Student: The target is a MerR family transcriptional regulator from Desulfovibrionaceae, possibly just one domain of it: MEPKTYKIGEAARLAGVKPFVLRFWESEFPQLTPTRTPNGQRLYTDDHVRLIARIKTLLHEEGLTIDGARRRLDEQAADTGLLRHIHAELTAIRDILDRPPRDPDPLRPSAKGPLP

The starting design is a 66-residue minibinder: QSELERFLARMSMDELRREMTQAMPRIAELVEDDDDEDDDEATAKAFAVDPRYAAMWRVYLARKAQ

Modelled complex:
Amino acid sequence: MEPKTYKIGEAARLAGVKPFVLRFWESEFPQLTPTRTPNGQRLYTDDHVRLIARIKTLLHEEGLTIDGARRRLDEQAADTGLLRHIHAELTAIRDILDRPPRDPDPLRPSAKGPLP
Amino acid sequence: QSELERFLARMSMDELRREMTQAMPRIAELVEDDDDEDDDEATAKAFAVDPRYAAMWRVYLARKAQ
Repeated sequence: MEPKTYKIGEAARLAGVKPFVLRFWESEFPQLTPTRTPNGQRLYTDDHVRLIARIKTLLHEEGLTIDGARRRLDEQAADTGLLRHIHAELTAIRDILDRPPRDPDPLRPSAKGPLP
Repeated sequence: QSELERFLARMSMDELRREMTQAMPRIAELVEDDDDEDDDEATAKAFAVDPRYAAMWRVYLARKAQ
């Protein structure tokens, strides 16, 4: 299943910017690098469109410099990596708790540890 | 143009980024939307509308290439 992609003109319109802005932002934000068709045409994903909109917010609404916006995005990437790891651990715990019991064993009534 | 580029070359990279970002809204008001254009066509339209932005872009690219 292929993700939906957009040419530069459509991606820019969806994110509320002009295409010449994306060319400049591509050189300043490496995460915004599009894929290319065999004909060399730039293709943007939904993730790219969301990133463009976030960059617009950081620069226009929050008033950050490009360097400040880059730092904010790097912080968010680090936080997402940590959250992904935590989510995987919670999912594994959930799968254990949702297993039907093979033997009814009253000696293990709770796996939850209360916190203060 | 060469005098403008000499002036721009004295800016820090952060100052140049800021100047280019500040020029974008005025340029955006003057360029037409075209869902089918490629990025080279979009850049050429921006340069035609604002030759000072073209000078900024040339200095910016020269410094990025170093």

What does the site look like?

Tutor: The target's Phe20, Val21 and Phe24 form a hydrophobic patch, bordered by basic Arg13, Lys18, Arg23 and Arg42 and acidic Glu28. The binder covers the patch with helices 2, 3 and 4, while an acidic stretch running from a loop into helix 3 meets the basic residues. All the structures and effects we discuss are a model's predictions, plausible but untested by experiment.

Student: What does A28S+D33G do?

Tutor: Binder Ala28, in helix 2, rests against target Lys18, and Asp33, in the loop, forms a salt bridge with that lysine. Predicted affinity increases, and this mutant becomes the running best. Ser28 makes a backbone hydrogen bond with Lys18, which Gly33 hardly reaches. Binder Pro25 also gains target His60, and binder Val31 gains target Phe20. These contacts may outweigh the lost bridge, but neither substitution can be credited alone.

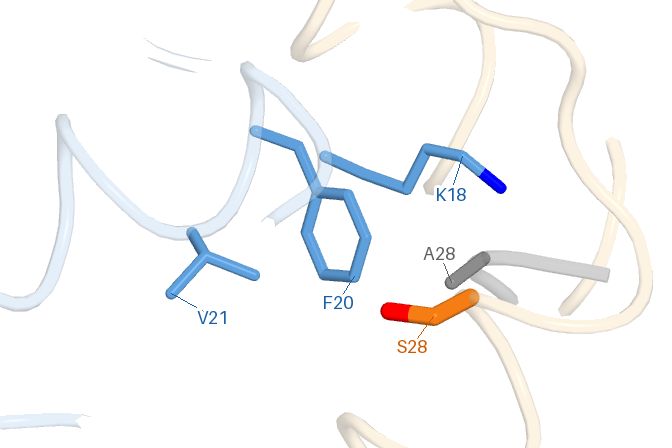
A28S beside target Lys18, Phe20 and Val21, with the old side chain gray, the new one orange and target residues blue. The close-ups each come from a single predicted structure, whose polar contacts are dashed; the text counts only contacts that most of the models share.

Student: How about D40Y+A46I, in helix 3?

Tutor: Binder Asp40 pairs with target Arg23, and Ala46 lies against target Phe20. The predicted effect is strongly negative. The model cannot place the binder reliably; losing the charge pair, crowding Phe20 or both could be responsible.

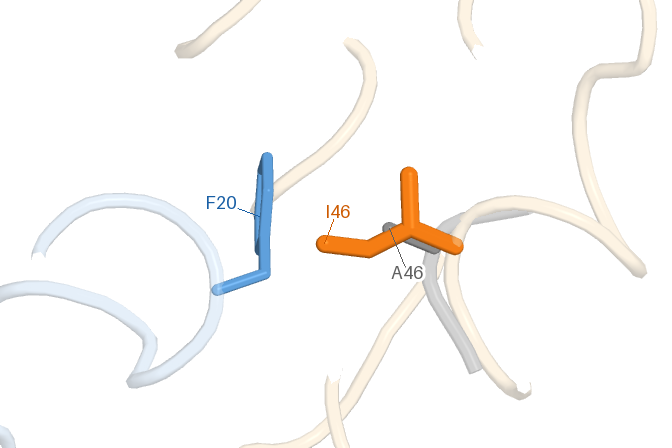
A46I near target Phe20, overlaid on the earlier pose.

Student: And P25I?

Tutor: Binder Pro25, in helix 2, touches target His60. This mutant is far less likely to bind, by the model. No dependable arrangement emerges, so there are no new contacts to explain why.

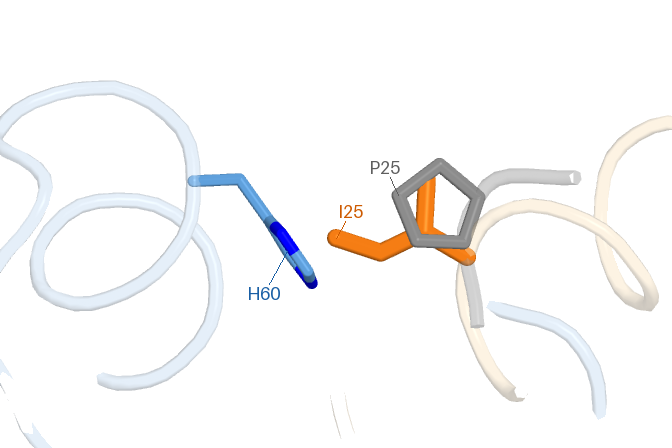
P25I near target His60, overlaid on the earlier pose.

Student: What happens with V31F+A42L?

Tutor: Val31, in the binder's loop, touches target Lys18 and Phe20, with a backbone hydrogen bond to the lysine. Ala42, in helix 3, sits against target Pro19 and Phe20. Predicted affinity decreases sharply, and the binder's position becomes uncertain. Either larger side chain may be too bulky for its space.

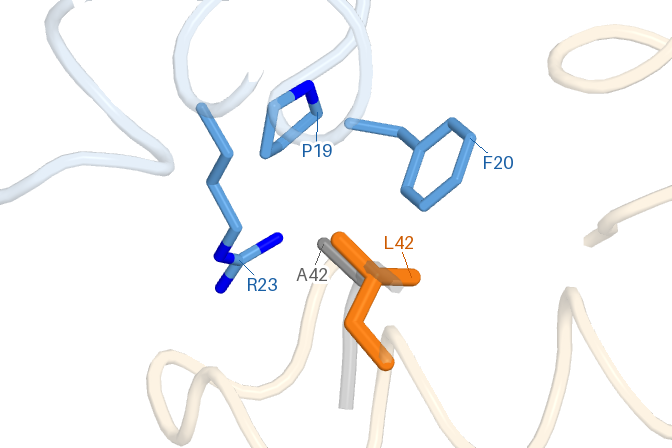
A42L with target Pro19, Phe20 and Arg23.

Student: What about A42N by itself?

Tutor: It replaces the same alanine against target Pro19 and Phe20. Predicted affinity is about unchanged, so Ala42 stays. Asn42 has no lasting target contact, and the binder shifts, losing its contact with target His60 while its loop reaches target Gly9 and Gln41. The gains and losses may cancel.

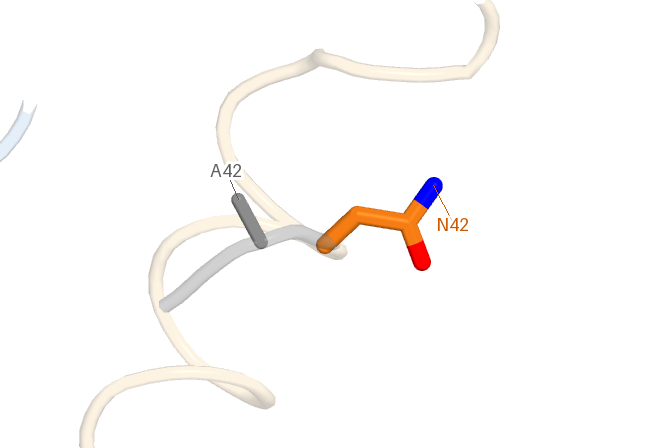
A42N, with the old binder overlaid on the new pose and no target residue close enough to draw.

Student: What does G33A do in the loop?

Tutor: Binder Gly33 only grazes target Lys18. The predicted effect is large and negative, with no trustworthy placement of the binder. Direct contacts don't explain it; perhaps the loop prefers a backbone shape that glycine adopts most easily.

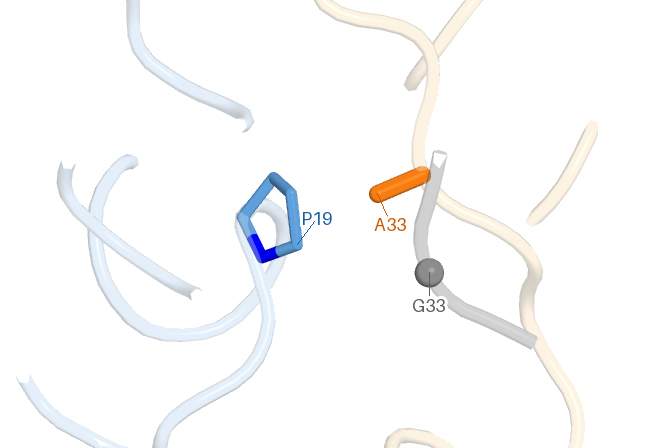
G33A near target Pro19.

Student: And M24Q, in helix 2?

Tutor: Binder Met24 lies on target Phe20, Val21 and Phe24. The mutant is more likely to bind, by the model, and becomes the running best. Gln24 still touches Phe20 and Val21 and adds a hydrogen bond to target His60, though binder Val31 loses some of its hold. Glutamine may suit the patch's edge by combining a fairly long carbon stem with a polar tip.

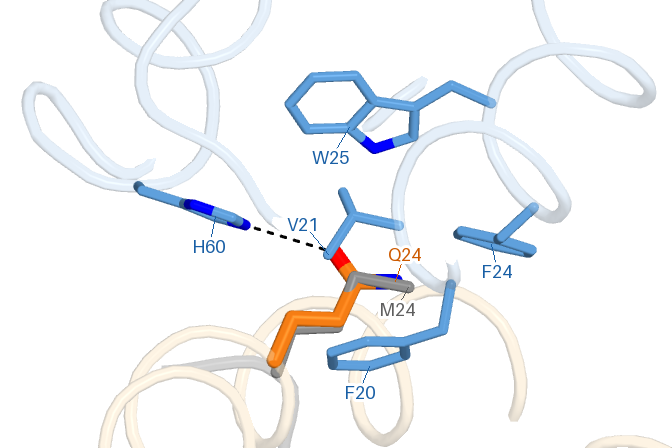
M24Q among target Phe20, Val21, Phe24, Trp25 and His60.

Student: How does R17E+G33Q fare?

Tutor: Binder Arg17, in helix 2, touches target Ile66 and forms a salt bridge with target Glu28, close to the like charge of target Arg70. Gly33 skims target Lys18. Predicted affinity decreases. Glu17 meets target Thr65 and hydrogen-bonds to the Ile66 backbone, while Gln33 bonds to the backbone of target Gly9 and touches Arg13, Lys18 and Pro19. These additions apparently fail to repay the loss of the bridge, the glycine or both.

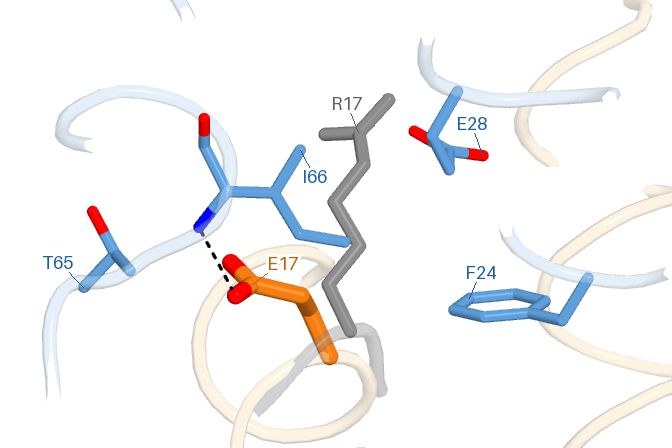
R17E with target Phe24, Glu28, Thr65 and Ile66.

Student: What about Q22R?

Tutor: Binder Gln22, in helix 2, has no consistent contact with the target. The predicted effect is neutral, and the substitution is not kept. Arg22 finds no partner either, which probably explains the result.

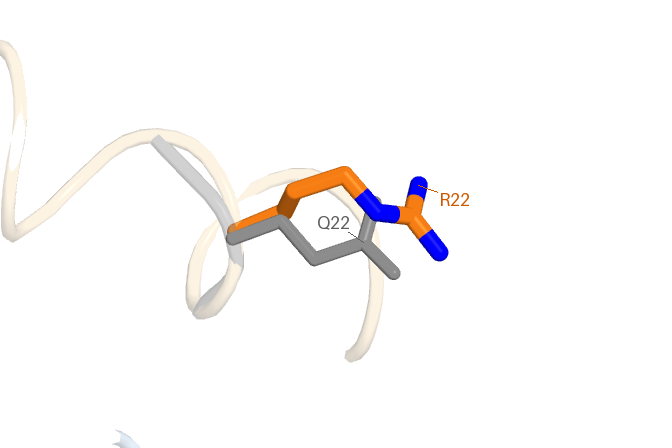
Q22R, with no target residue close enough to draw.

Student: And D36T?

Tutor: Asp36, in the binder's loop, just brushes target Lys7. Predicted affinity stays about level, so Asp36 remains. Thr36 brushes target Gly9 instead, and binder Ser28 and Asp35 lose some contacts at no evident cost. This side chain seems peripheral.

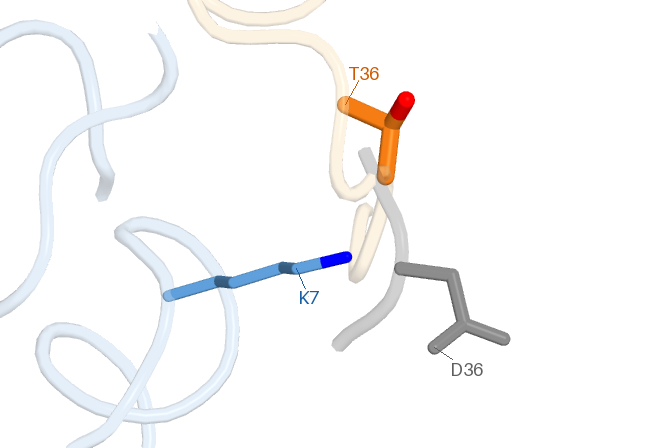
D36T near target Lys7.

Student: What does Q24N do?

Tutor: Binder Gln24 touches target Phe20 and Val21 and hydrogen-bonds to His60. By the model, binding becomes much less likely, and no reliable complex forms. Asparagine keeps the amide but is a carbon shorter. Since methionine and glutamine both support a modelled complex, reach probably matters here.

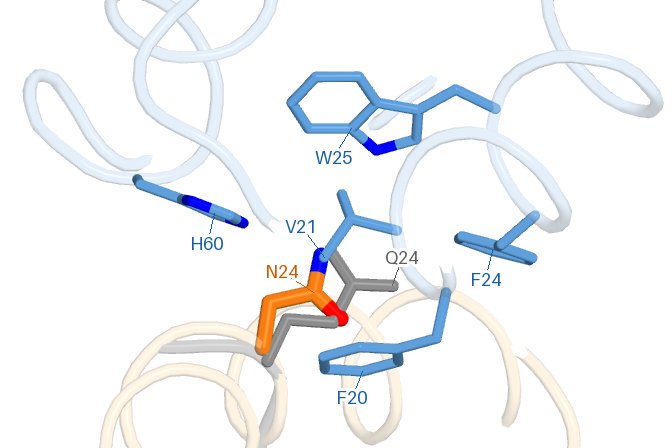
Q24N overlaid on the earlier pose, among target Phe20, Val21, Phe24, Trp25 and His60.

Student: And Y53L, in helix 4?

Tutor: Binder Tyr53 leans on target Phe20. Predicted affinity decreases steeply. Leu53 still touches Phe20, but the packing around that ring changes: binder Phe47 and Trp57 gain contact with it, while Gln24 and Ile27 lose theirs. The tyrosine's flat ring may help organize this cluster.

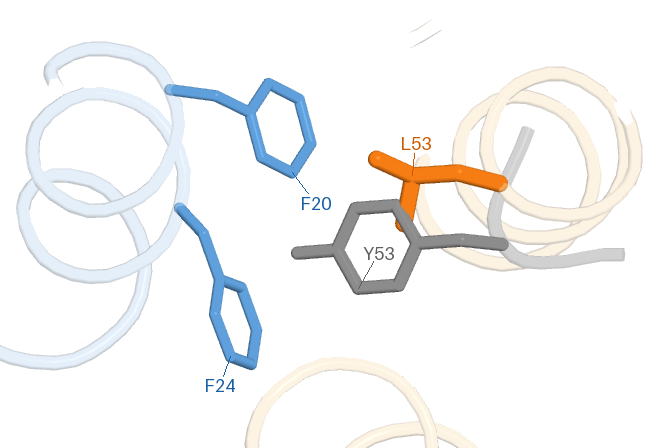
Y53L with target Phe20 and Phe24.

Student: What does P25I do on the present running best?

Tutor: Binder Pro25 again starts against target His60. This time the predicted effect is positive, and Ile25 is carried forward. It keeps the His60 contact, while binder Gln24 gives up its hydrogen bond to His60 and gains target Phe24. Binder Val31 recovers target Phe20 and its backbone bond to Lys18. Only M24Q separates this mutant from the earlier P25I, so the outcome depends on the neighboring residue, perhaps because glutamine lets the helix settle differently.

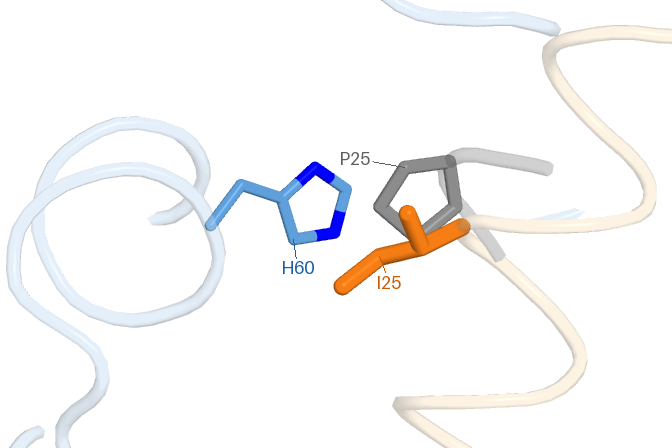
P25I beside target His60.

Student: How about I25F+Y53N?

Tutor: Binder Ile25 touches target His60, and Tyr53 touches target Phe20. The model makes this mutant far less likely to bind. Phe25 spreads over target Trp25, Leu59 and His60, but Asn53 no longer holds the target. Losing the tyrosine is a plausible cause, given Y53L, though Phe25 may contribute.

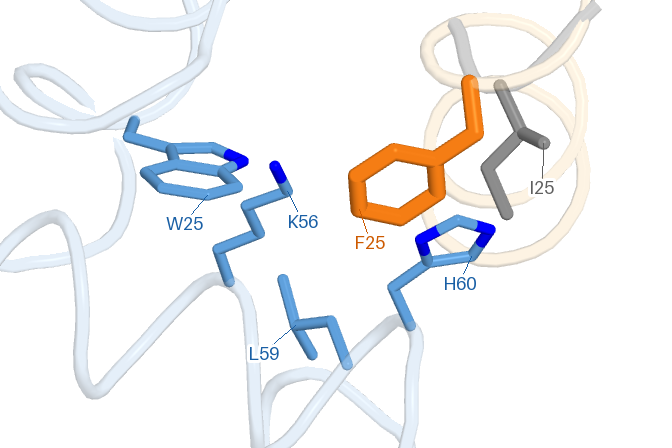
I25F with target Trp25, Lys56, Leu59 and His60.

Student: And R17Q+I25L?

Tutor: Binder Arg17 pairs with target Glu28 and touches Ile66, while Ile25 rests on target His60. There is a large decrease in predicted affinity. Gln17 hydrogen-bonds to target Thr65, Asp67 and the Ile66 backbone, and Leu25 retains His60. The Glu28 bridge is gone, however, as is the one from binder Asp40 to target Arg23. Both mutants lacking Arg17 lose ground, suggesting its charge matters, but neither isolates it.

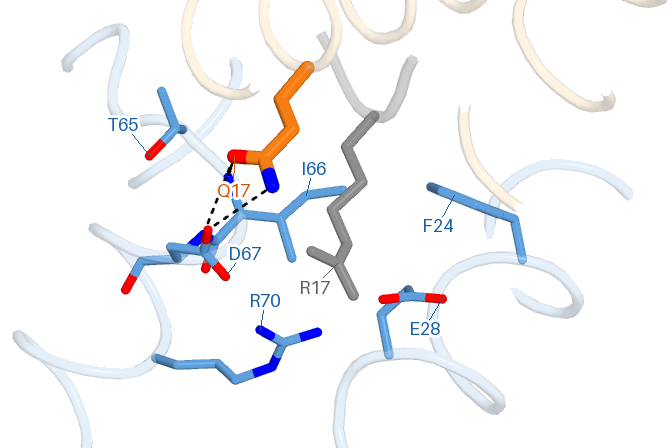
R17Q with target Phe24, Glu28, Thr65, Ile66, Asp67 and Arg70.

Student: What happens with A54G?

Tutor: Binder Ala54, in helix 4, makes no sustained target contact. Predicted affinity is essentially the same, and the running best stands. Gly54 makes none either, and the helix seems to tolerate its flexibility.

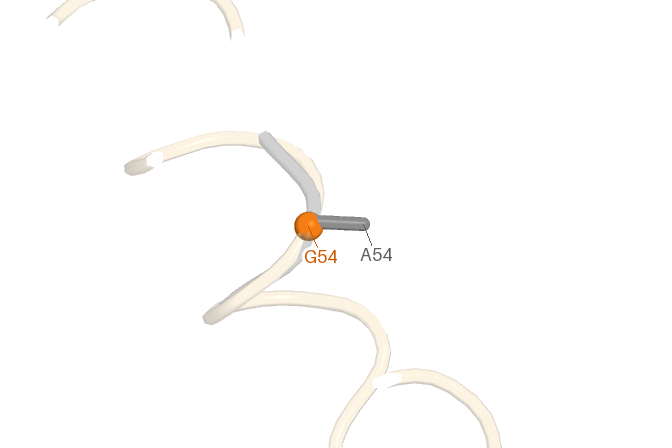
A54G, with no target residue near enough to show.

Student: And L8Y?

Tutor: Binder Leu8, in helix 1, has no regular partner on the target. The mutant is about as likely to bind, by the model, so Leu8 is retained. Tyr8 also stays off the interface, presumably leaving its ring nothing to add.

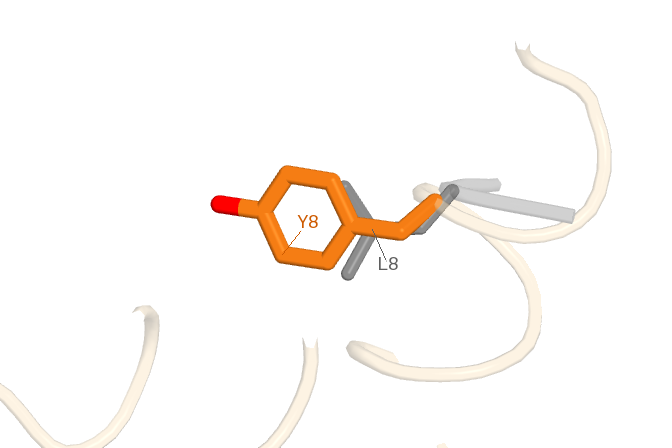
L8Y, with no target residue within drawing range.

Student: What about E32W?

Tutor: Glu32, in the binder's loop, has only a glancing contact with target Lys18. The predicted effect is negative. Trp32 engages the lysine no better, and binder Thr43 loses contact with target Arg23. Trading an acid near a basic surface for a large ring with little to lie against may be the cost.

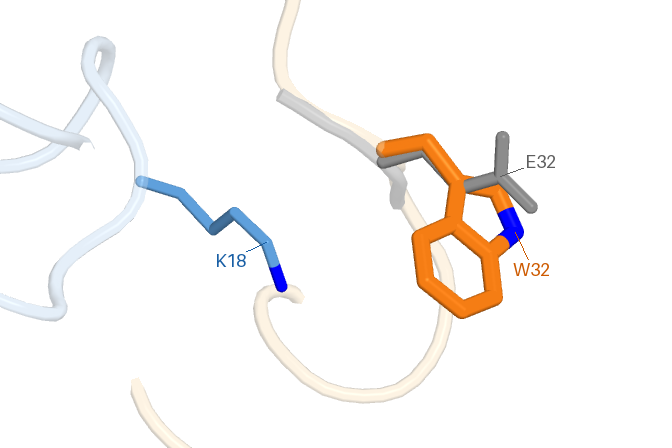
E32W near target Lys18.

Student: Which design comes out best overall?

Tutor: The one carrying M24Q+P25I+A28S+D33G. Its predicted affinity is far above the starting design's, and its interface is modelled with confidence. Its sequence is: QSELERFLARMSMDELRREMTQAQIRISELVEGDDDEDDDEATAKAFAVDPRYAAMWRVYLARKAQ

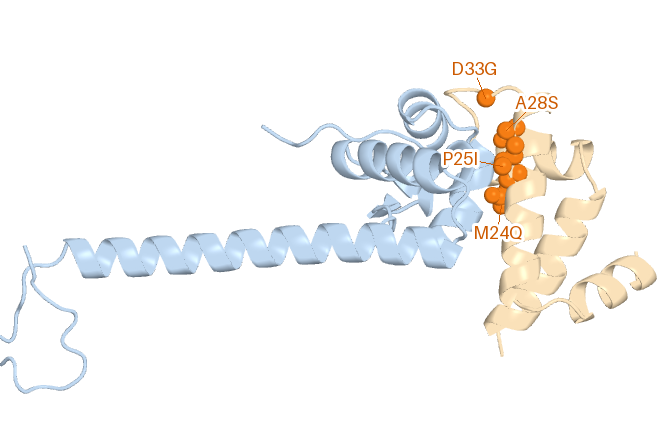
The whole final complex, with the target pale blue, the binder pale orange and the side chains that differ from the start as orange spheres.

Student: So what does this target want from a binder?

Tutor: The predictions favor close coverage of target Phe20 and Phe24. Binder Ile27, Val31, Ala42, Ala46 and Tyr53 surround Phe20, while Met20, Trp57 and Tyr60 cover Phe24. Among the side chains compared, they favor aromatic tyrosine at 53, a glutamine long enough to span the patch at 24 and, alongside that glutamine, hydrophobic isoleucine at 25 against target His60. Ser28 and Gly33 are favored as a pair near target Lys18.

Around the patch, the modelled interface uses complementary charges. Binder Asp35 meets target Arg13, Asp39 meets target Arg23 and Arg42, and Asp40 also meets Arg23. Binder Arg17 and Lys64 pair with target Glu28.

The predictions argue against shortening binder residue 24, replacing Tyr53 or Gly33, or putting tryptophan at 32. With less certainty, because the substitutions come in pairs, they also disfavor removing the charges at 17 and 40 or adding hydrophobic bulk at 31, 42 and 46 around target Phe20.